Designing an antibody Fv against an N-terminal domain-containing protein from Parcubacteria

The target is an N-terminal domain-containing protein from the Parcubacteria group, and the sequence shown may be a single domain of it. The site is a glutamate-rich helical surface with an adjoining loop.

Target sequence: MKQVKEVLVSPYRGSETTYEMVKEQIEARWGEECAEEFDPHTDAMPFSSWLAQGYVVKKGQKALKSVTFVEVKDENDKVVKKIRQTVNLFHKRQVEKMT

Starting antibody Fv: VH: QVQLVQSGAEVKKPGASVKVSCKASGYNVIYHYMNWVRQAPGQGLEWMGDINFKDGSTQYDKKFQGRVTMTRDTSISTAYMELSRLRSDDTAVYYCARSAGFSTKRSGFSVWGQGTTVTVSS VL: DIQMTQSPSFLSASVGDRVTITCRASQGISNKLAWYQQKPEKAPKRLIYAADKLFSGVPSRFSGSGSGTEFTLTISSLQPEDFATYYCQQNYGNTYTFGQGTKLEIK

Structure prediction before any mutation:
């Protein structure tokens, strides 16, 4: 089984639906200016991705909800189905540098 | 920082075409639209159309339909506006301006280029 | 198509004055209205979005109000740097329409 030592920078895979899902939550929490500038590849990622970059989530912060699709493959690496999974993301506003 | 830098001034004769470029920096272009707005001397702002950087789809104001072509090259973060069959009343400053993409809410144009003067004279 | 009409087209005022610029839409546009400031030889600068929300870095003497079809931009105490042309913009539809502009000059 392949272990990903480092956490993904972002689970975002270019889906318009996933981008809009997170962007709407950002707008609701921090306003339209923050949502307008949102880059899904850099501005929101899982806790472990932030930790790998030297950041921790501030106390009491609530995750942003997103989704990813996990491919189920047979013995020949052929995709046989996709499973939808919820992913917890934290925006760069919710983290602070470890010192 | 977010910045839009346009190509330089152009002088054209009636009947010619002009192609203005707008290079974006400081953000990921595929999450935004690029708009083109012109302003004739002493006149107001006139929206010409937009382009989605992600898929290249366009919409044009009906005044310019058939004369304007908007394109982009995502690899160099650059949008283009070409206006054909120029006439003297196309003399204007042409601006590029960024707006949000993939959003159900619109907040106007957040960043503007410096403008490109196009002069159409015989 | 949504048409935007500003009034007045031209306004003369003194430093320290309170001024109001009005923008009327030809149909309801909810709060989907922005205000821009443009100085001579410069690109427009966004002041207000969503009818009443100040863009970052805009002085608090600027305020916006309205919804539906009638909107106002107010400058509570004019400063020398506020003499410019102001435009409203609807962003309700899938196209954009600007008002014709209001030129604000020193009295």
């Amino acid at each position: 089984m392949k272990q990903v030592k480092e956490v993904l920078v972002s689970p975002y895979r270019g889906s318009e639906t996933t981008y809009e899902m997170v962007k709407e939550q950002i707008e609701a929490r921090w306003g339209e200016e923050c949502a307008e500038e949102f880059d899904p590849h850099t501005d929101a990622m899982p806790f472990s991705s932030w930790l790998a970059q030297g950041y921790v989530v501030k106390k009491g912060q609530k995750a942003l909800k997103s989704v990813t699709f996990v491919e189920v493959k047979d013995e020949n690496d052929k995709v046989v189905k996709k499973i939808r999974q919820t992913v917890n993301l934290f925006h760069k506003r919710q983290v602070e540098k470890m010192t | 920082q977010v910045q839009l830098v346009q190509s330089g001034a152009e002088v054209k004769k009636p009947g010619a075409s002009v192609k203005v470029s707008c290079k974006a920096s400081g953000y990921n272009v595929i999450y935004h639209y690029m708009n083109w707005v012109r302003q004739a001397p002493g006149q107001g702002l006139e929206w010409m159309g937009d382009i989605n950087f992600k898929d290249g789809s366009t919409q044009y104001d009906k005044k310019f339909q058939g004369r304007v072509t908007m394109t982009r090259d995502t690899s160099i973060s650059t949008a283009y506006m070409e206006l054909s069959r120029l006439r003297s009343d196309d003399t204007a400053v042409y601006y590029c301006a960024r707006s949000a993409g993939f959003s159900t809410k619109r907040s106007g144009f957040s960043v503007w280029g410096q403008g490109t003067t196009v002069t159409v004279s015989s | 198509d949504i048409q935007m009409t500003q009034s007045p087209s031209f306004l003369s005022a003194s430093v320290g004055d309170r001024v109001t610029i009005t923008c009327r839409a030809s149909q309801g546009i909810s709060n989907k209205l922005a205000w821009y400031q443009q100085k001579p030889e410069k690109a427009p600068k966004r002041l207000i979005y969503a009818a009443d929300k100040l863009f970052s870095g805009v002085p608090s003497r600027f305020s916006g109000s309205g919804s539906g079809t009638e909107f106002t931009l107010t400058i509570s105490s004019l400063q020398p740097e506020d003499f410019a042309t102001y435009y409203c913009q609807q962003n309700y539809g899938n196209t954009y329409t600007f008002g014709q502009g209001t030129k604000l000059e020193i009295k």

All structures and binding outcomes here are computed predictions, and none comes from an experiment. Binder residues are marked HC (heavy chain) or LC (light chain), and unmarked residues belong to the target. Numbering runs sequentially along each chain and follows no antibody scheme.

At the start, HC Asn28 and HC Tyr31 meet the target loop from Asp39 to His41, while HC Phe102 lies against Glu16, Tyr19 and Glu20. Other CDR-H3 residues and the light chain face Glu32, Glu33, Glu36 and Glu37. Each mutant is built on the running best and compared with it.

1. HC p.Ser107Leu replaces a CDR-H3 serine that touches Glu32, makes a backbone hydrogen bond to it and also hydrogen-bonds to Glu36. The swap is predicted to stabilize the complex and joins the running best. Leucine gives up those bonds and rests against both glutamates, while HC Arg106 gains a salt bridge to Glu32 and HC Ala100 meets Glu36. Glutamate has a nonpolar stem beneath its charged tip, and leucine probably covers these stems better than serine does.

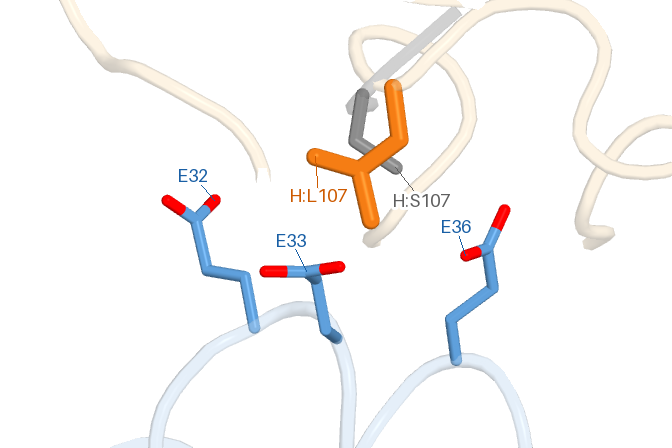
HC p.Ser107Leu is shown with the old side chain in gray, the new one in orange, and target Glu32, Glu33 and Glu36 in blue. These views use one predicted model apiece and draw its polar contacts as dashes; only those that persist from model to model count as bonds in the text.

2. HC p.Ala100Glu changes the CDR-H3 alanine that now touches Glu36. The calculation has no preference, so alanine stays. The new glutamate keeps the contact but brings like charges together, and HC Thr104 loses its hold on Lys23. Both effects look costly, and the contacts do not explain why they are tolerated.

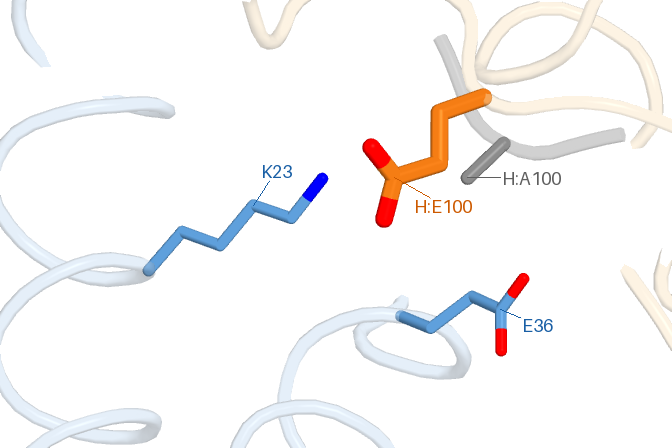
HC p.Ala100Glu is shown with target Lys23 and Glu36.

3. HC p.Tyr31Ser/p.Ser103Asp alters two loops. The CDR-H1 tyrosine lies against Tyr19, Pro40 and His41 and hydrogen-bonds to the histidine, while the CDR-H3 serine hydrogen-bonds to Glu20. The pair is strongly disfavored by the calculation and is dropped. No reliable binding geometry emerges. Lost packing or a new acid near Glu20 could be responsible, but this mutant cannot separate the two.

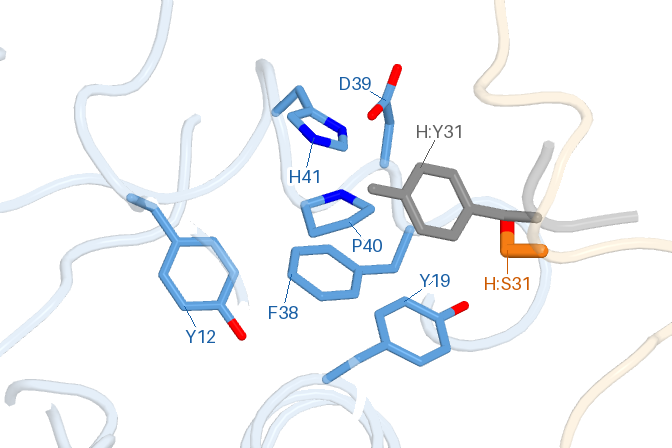
HC p.Tyr31Ser appears among target Tyr12, Tyr19 and Phe38 through His41.

4. HC p.Leu107Arg puts a positive charge where leucine rests against Glu32 and Glu36. This is predicted to destabilize the complex greatly, and leucine is retained. The mutant cannot be placed on the target with confidence. The position may need a compact nonpolar shape more than a complementary charge, despite its acidic neighbors.

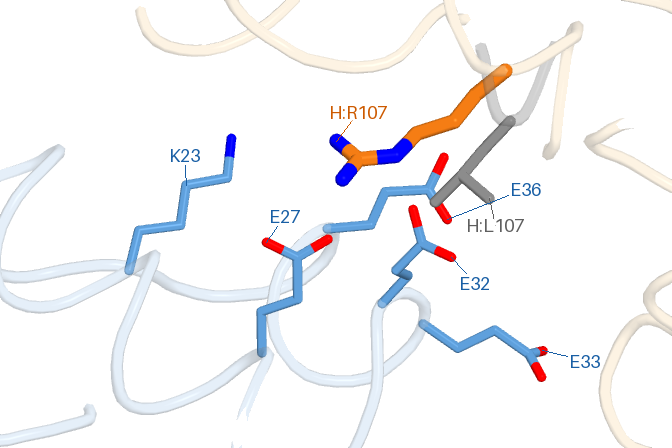
HC p.Leu107Arg is laid onto the earlier design's pose, beside target Lys23, Glu27, Glu32, Glu33 and Glu36.

5. LC p.Tyr49Phe/p.Ser56Asn changes a framework tyrosine that touches and hydrogen-bonds to Glu32, and a CDR-L2 serine that bonds to Glu33 through backbone and side chain. Together the swaps are predicted to be harmless but bring no gain, and neither is kept. Phenylalanine still touches Glu32 without the hydrogen bond, and asparagine preserves the bonds to Glu33 while adding packing. Salt bridges appear from HC Arg106 to Glu27 and from LC Lys53 to Glu32, so gains and losses may cancel.

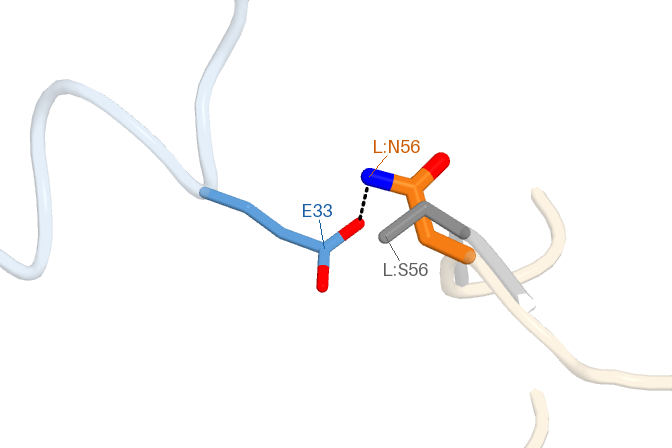
LC p.Ser56Asn is drawn next to target Glu33.

6. HC p.Ser110His/LC p.Ser56Asp replaces a CDR-H3 serine that only grazes Glu36, along with the serine bonded to Glu33. The combination is predicted to be harmful and is set aside. Its placement on the target is uncertain. Repulsion between the new aspartate and Glu33 is plausible, particularly as uncharged asparagine is tolerated in mutant 5, but the histidine may also contribute.

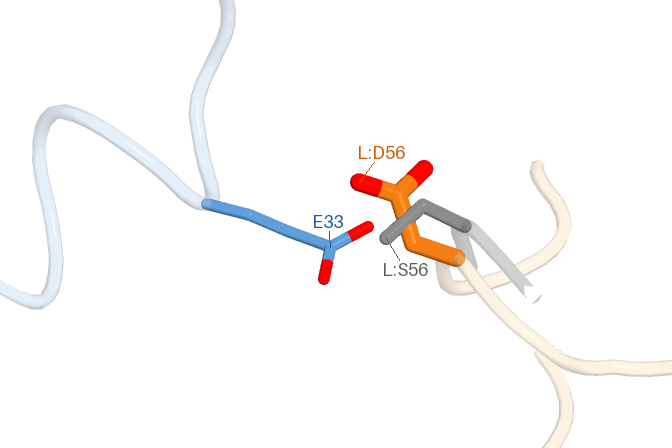
LC p.Ser56Asp is shown with target Glu33.

7. HC p.Arg106Phe exchanges the CDR-H3 arginine that forms a salt bridge with Glu32 for an aromatic residue. Predicted stability is about the same, and arginine stays. The ring leans on Glu32, and LC Lys53 picks up a salt bridge to that glutamate. A neighbor taking over the charge pairing may be why the arginine is replaceable.

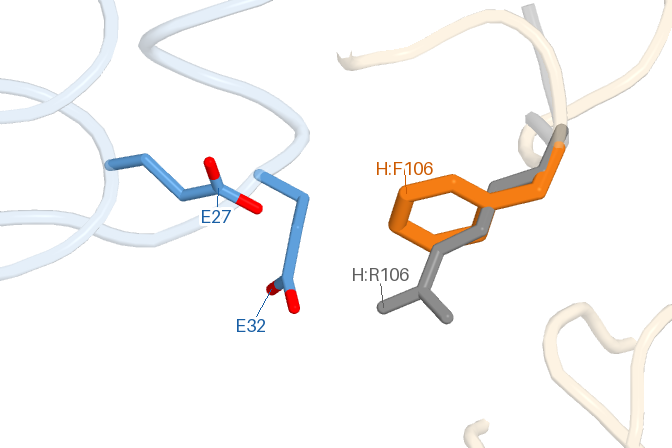
HC p.Arg106Phe appears beside target Glu27 and Glu32.

8. LC p.Phe55Arg replaces the CDR-L2 ring that sits against Glu33. The calculation disfavors the swap, so phenylalanine remains. No dependable structure is available to inspect. As with HC Leu107, a nonpolar surface against the glutamate may be worth more here than an opposite charge, which is costly to strip of water.

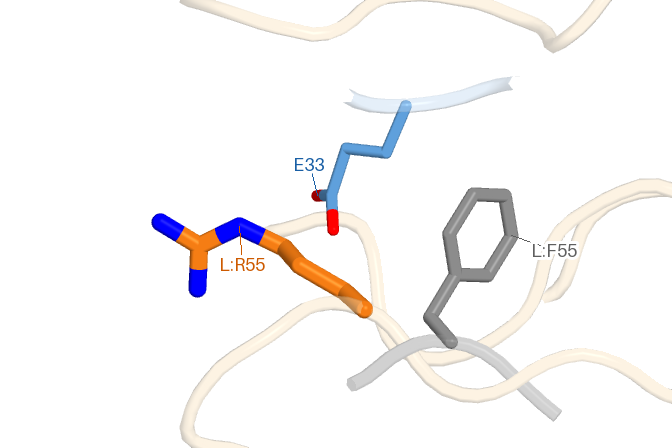
LC p.Phe55Arg is drawn with target Glu33.

9. HC p.Arg98Asn changes the arginine at the base of CDR-H3, which forms a salt bridge with Glu37. This mutant is predicted to destabilize the complex and is not carried forward. Its binding mode is unresolved, but asparagine is short and neutral, so loss of the charge pair is a likely cause.

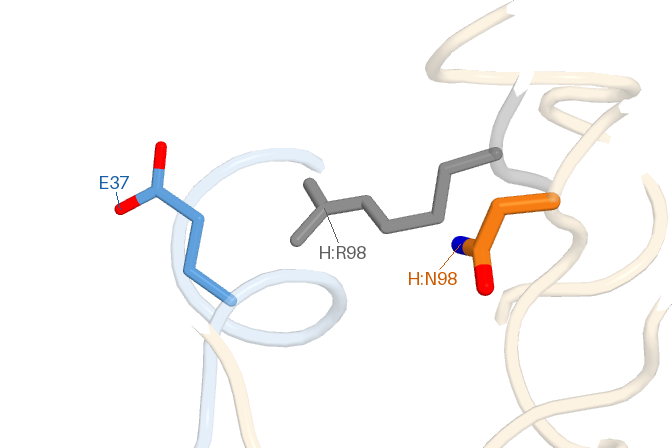
HC p.Arg98Asn is shown near target Glu37.

10. HC p.Ser103Asp/p.Leu107Trp changes the serine bonded to Glu20 and the leucine lying against Glu32 and Glu36. The pair is disfavored by the calculation, leaving the running best unchanged. Tryptophan spreads across Lys23, Glu27, Glu32, Ala35 and Glu36 and hydrogen-bonds to Glu27, while aspartate touches Glu20 and makes a backbone bond to it. HC Arg106 switches from Glu32 to Glu27, LC Tyr49 loses its bond to Glu32, and HC Ala100 leaves Glu36. The bulky ring may disturb its neighbors, or the acid may repel Glu20. A broader footprint does not guarantee better predicted binding.

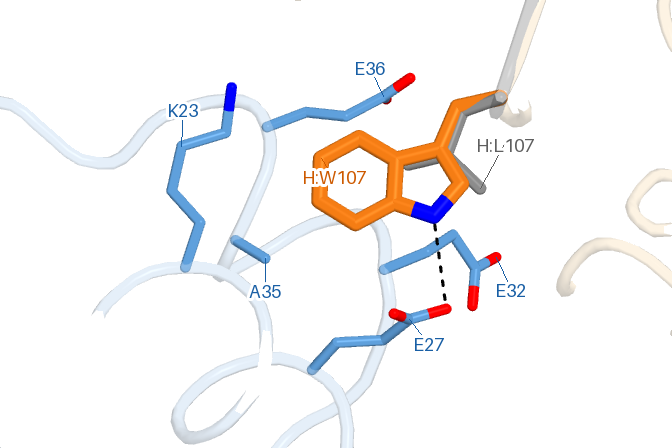
HC p.Leu107Trp is shown with target Lys23, Glu27, Glu32, Ala35 and Glu36, with the old binder laid onto the new pose.

11. HC p.Ser110Arg puts a long, basic side chain in place of the serine at the edge of Glu36. The swap is predicted to be neither helpful nor harmful, and it is not adopted. Arginine lies along Glu36 and Glu37 and forms a salt bridge with the latter. Because Glu37 already pairs with HC Arg98, a further partner may add little.

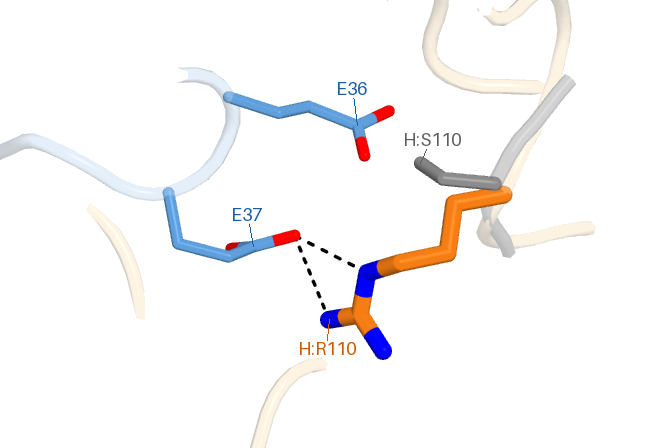
HC p.Ser110Arg appears with target Glu36 and Glu37.

12. HC p.Ser110Asp places a short acid at the same position, where serine makes only slight contact with Glu36. It is predicted to be very harmful and is discarded. The calculation finds no convincing arrangement for the complex. Repulsion from Glu36 and Glu37 is the likely reason, which suggests that a position can contribute little and still restrict what it accepts.

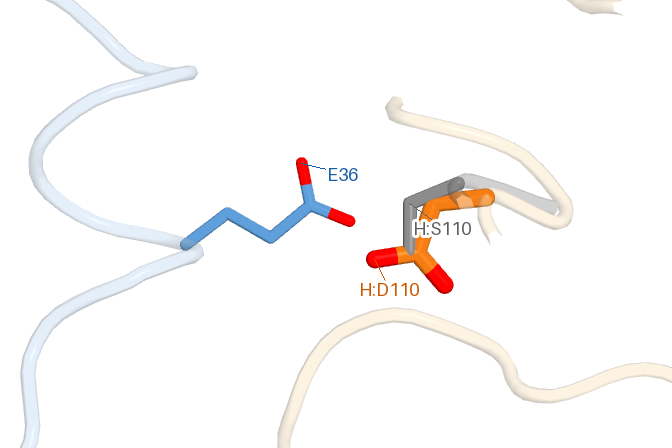
HC p.Ser110Asp is drawn beside target Glu36.

13. HC p.Ser110Tyr replaces that serine near Glu36 with a large, uncharged ring. The complex is predicted to be destabilized, so serine stays. Tyrosine makes contact with Glu36, but the binder shifts. HC Val2 reaches Glu37 and HC His32 bonds to Tyr19, while HC Arg98 trades its salt bridge with Glu37 for a bond to the Glu36 backbone. HC Ala100 leaves Glu36, and HC Ser103 loses its bond to Glu20. Making room for the ring seems to cost more than it returns.

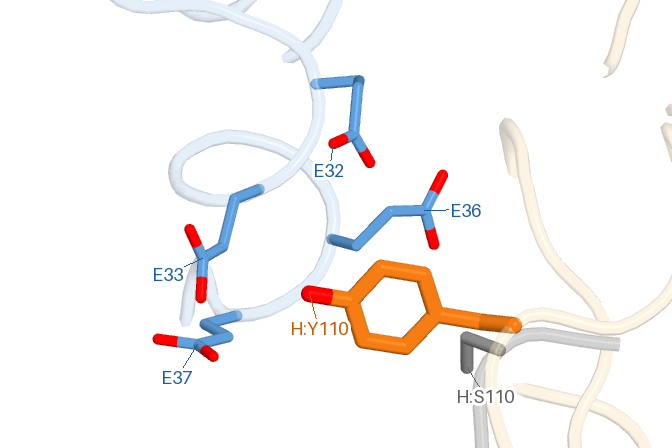
HC p.Ser110Tyr is shown with target Glu32, Glu33, Glu36 and Glu37, with the old binder laid onto the new pose.

14. HC p.Gly101Arg adds a side chain to a CDR-H3 glycine that just brushes Lys23. The calculation favors this mutant, and it becomes the running best. Arginine forms a salt bridge with Glu16 and a backbone hydrogen bond to Lys23. HC Lys54 now meets Glu16, HC Thr104 meets Ala35, and HC Ser103 moves its bond from Glu20 to Glu27, though HC Ala100 loses touch with Glu36. The gain probably comes from giving Glu16 a charged partner, perhaps helped by the resettling of the loop.

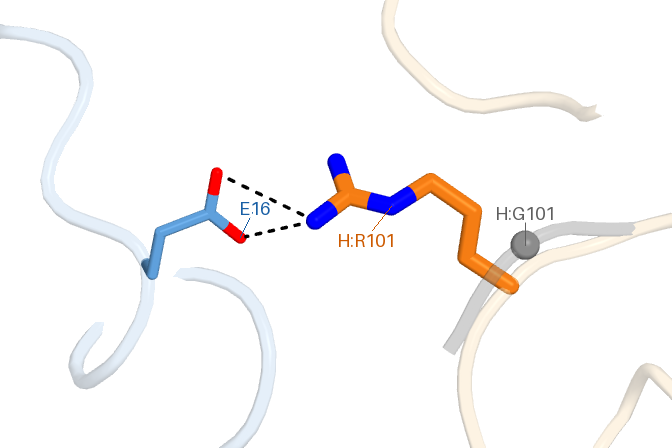
HC p.Gly101Arg is shown with target Glu16.

15. HC p.Arg98Leu substitutes a nonpolar side chain for the arginine paired with Glu37. The swap is predicted to be harmful, and arginine is kept. Leucine finds no lasting contact with the target, although HC Phe102 gains one with Glu16. With both asparagine and leucine disfavored here, arginine's charge and reach appear to be what matters.

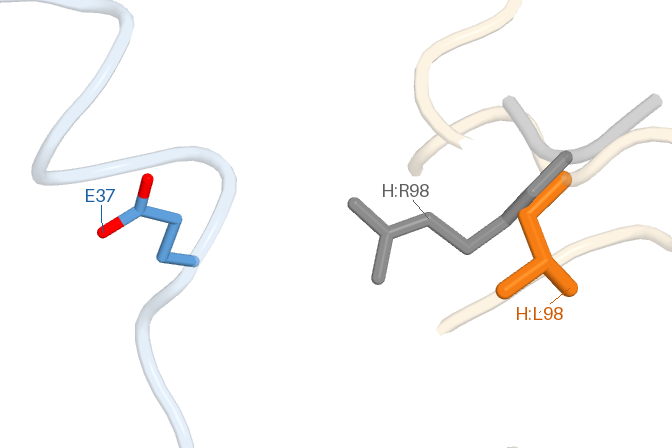
HC p.Arg98Leu appears near target Glu37.

16. HC p.Tyr31Thr/p.Lys54Arg changes the CDR-H1 tyrosine that contacts Tyr19, Pro40 and His41, and the CDR-H2 lysine that touches Glu16 and forms a salt bridge with it. The pair is predicted to stabilize the complex greatly, and both swaps enter the running best. Threonine settles against Asp39, while arginine keeps the lysine's contacts. HC Asn28 gains packing and a hydrogen bond with Asp39, and HC Ala100 returns to Glu36. Threonine may seat CDR-H1 better, or arginine may pair better with Glu16, but neither swap is tested alone. The tyrosine ring is evidently dispensable in this setting, so its loss need not be what explains mutant 3.

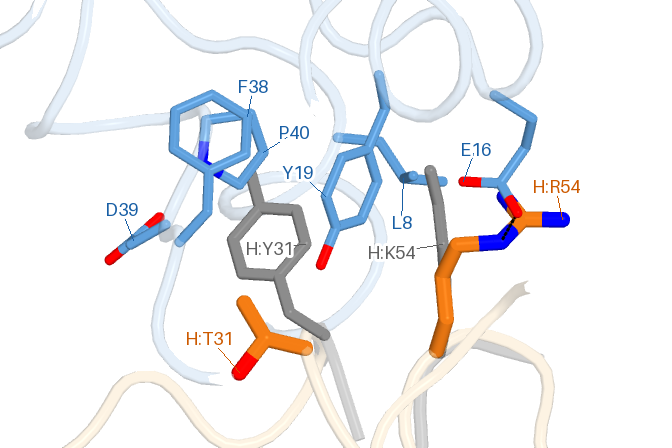
HC p.Tyr31Thr/p.Lys54Arg is shown with target Leu8, Glu16, Tyr19, Phe38, Asp39 and Pro40, with the old binder laid onto the new pose.

17. LC p.Phe55Tyr adds a hydroxyl to the CDR-L2 ring beside Glu33. This is disfavored by the calculation, and phenylalanine stays. Tyrosine touches the same glutamate, so the contacts leave the result unexplained. One possibility is that the hydroxyl is partly buried without a partner, which would fit polar arginine also being disfavored here.

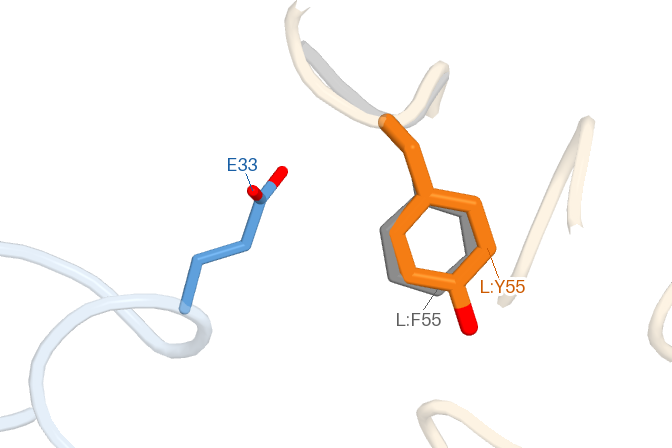
LC p.Phe55Tyr is drawn next to target Glu33.

The best design overall is mutant 16, which carries HC p.Tyr31Thr/p.Lys54Arg/p.Gly101Arg/p.Ser107Leu and an unchanged light chain. The calculation strongly favors it over the starting antibody and models its interface with confidence.

Final sequence: VH: QVQLVQSGAEVKKPGASVKVSCKASGYNVITHYMNWVRQAPGQGLEWMGDINFRDGSTQYDKKFQGRVTMTRDTSISTAYMELSRLRSDDTAVYYCARSARFSTKRLGFSVWGQGTTVTVSS VL: DIQMTQSPSFLSASVGDRVTITCRASQGISNKLAWYQQKPEKAPKRLIYAADKLFSGVPSRFSGSGSGTEFTLTISSLQPEDFATYYCQQNYGNTYTFGQGTKLEIK

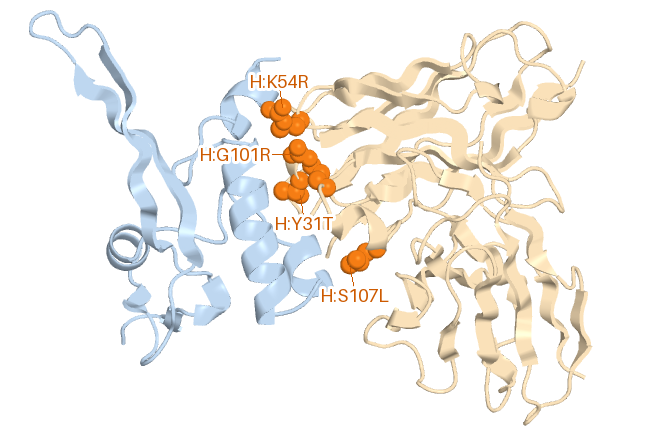
The whole final complex shows the target in pale blue, the binder in pale orange and the side chains that differ from the start as orange spheres.

Against this acidic site, the predictions favor positive charge in particular places. HC Arg54 and HC Arg101 pair with Glu16, and HC Arg98 pairs with Glu37. LC Arg46, which is never varied, pairs with Glu36, while HC Arg106 at Glu32 can give way to phenylalanine. Along Glu32, Glu33 and Glu36, the predictions prefer the nonpolar side chains of HC Leu107 and LC Phe55. HC Phe102 covers Tyr19 and Glu20, and HC Ala100 touches Glu36. Neutral polar residues complete the modelled interface: HC Asn28 and HC Thr31 at Asp39, HC Ser103 at Glu27, HC Thr104 at Lys23, LC Tyr49 at Glu32 and LC Ser56 at Glu33.

The predictions argue against removing HC Arg98, putting arginine at HC 107, putting arginine or tyrosine at LC 55, and putting aspartate or tyrosine at HC 110. Aspartate at HC 103 or LC 56, tryptophan at HC 107 and histidine at HC 110 are also suspect, though each appears only in a double swap. Overall, they favor side chains that engage a free target group while leaving the existing salt bridges and nonpolar contacts in place.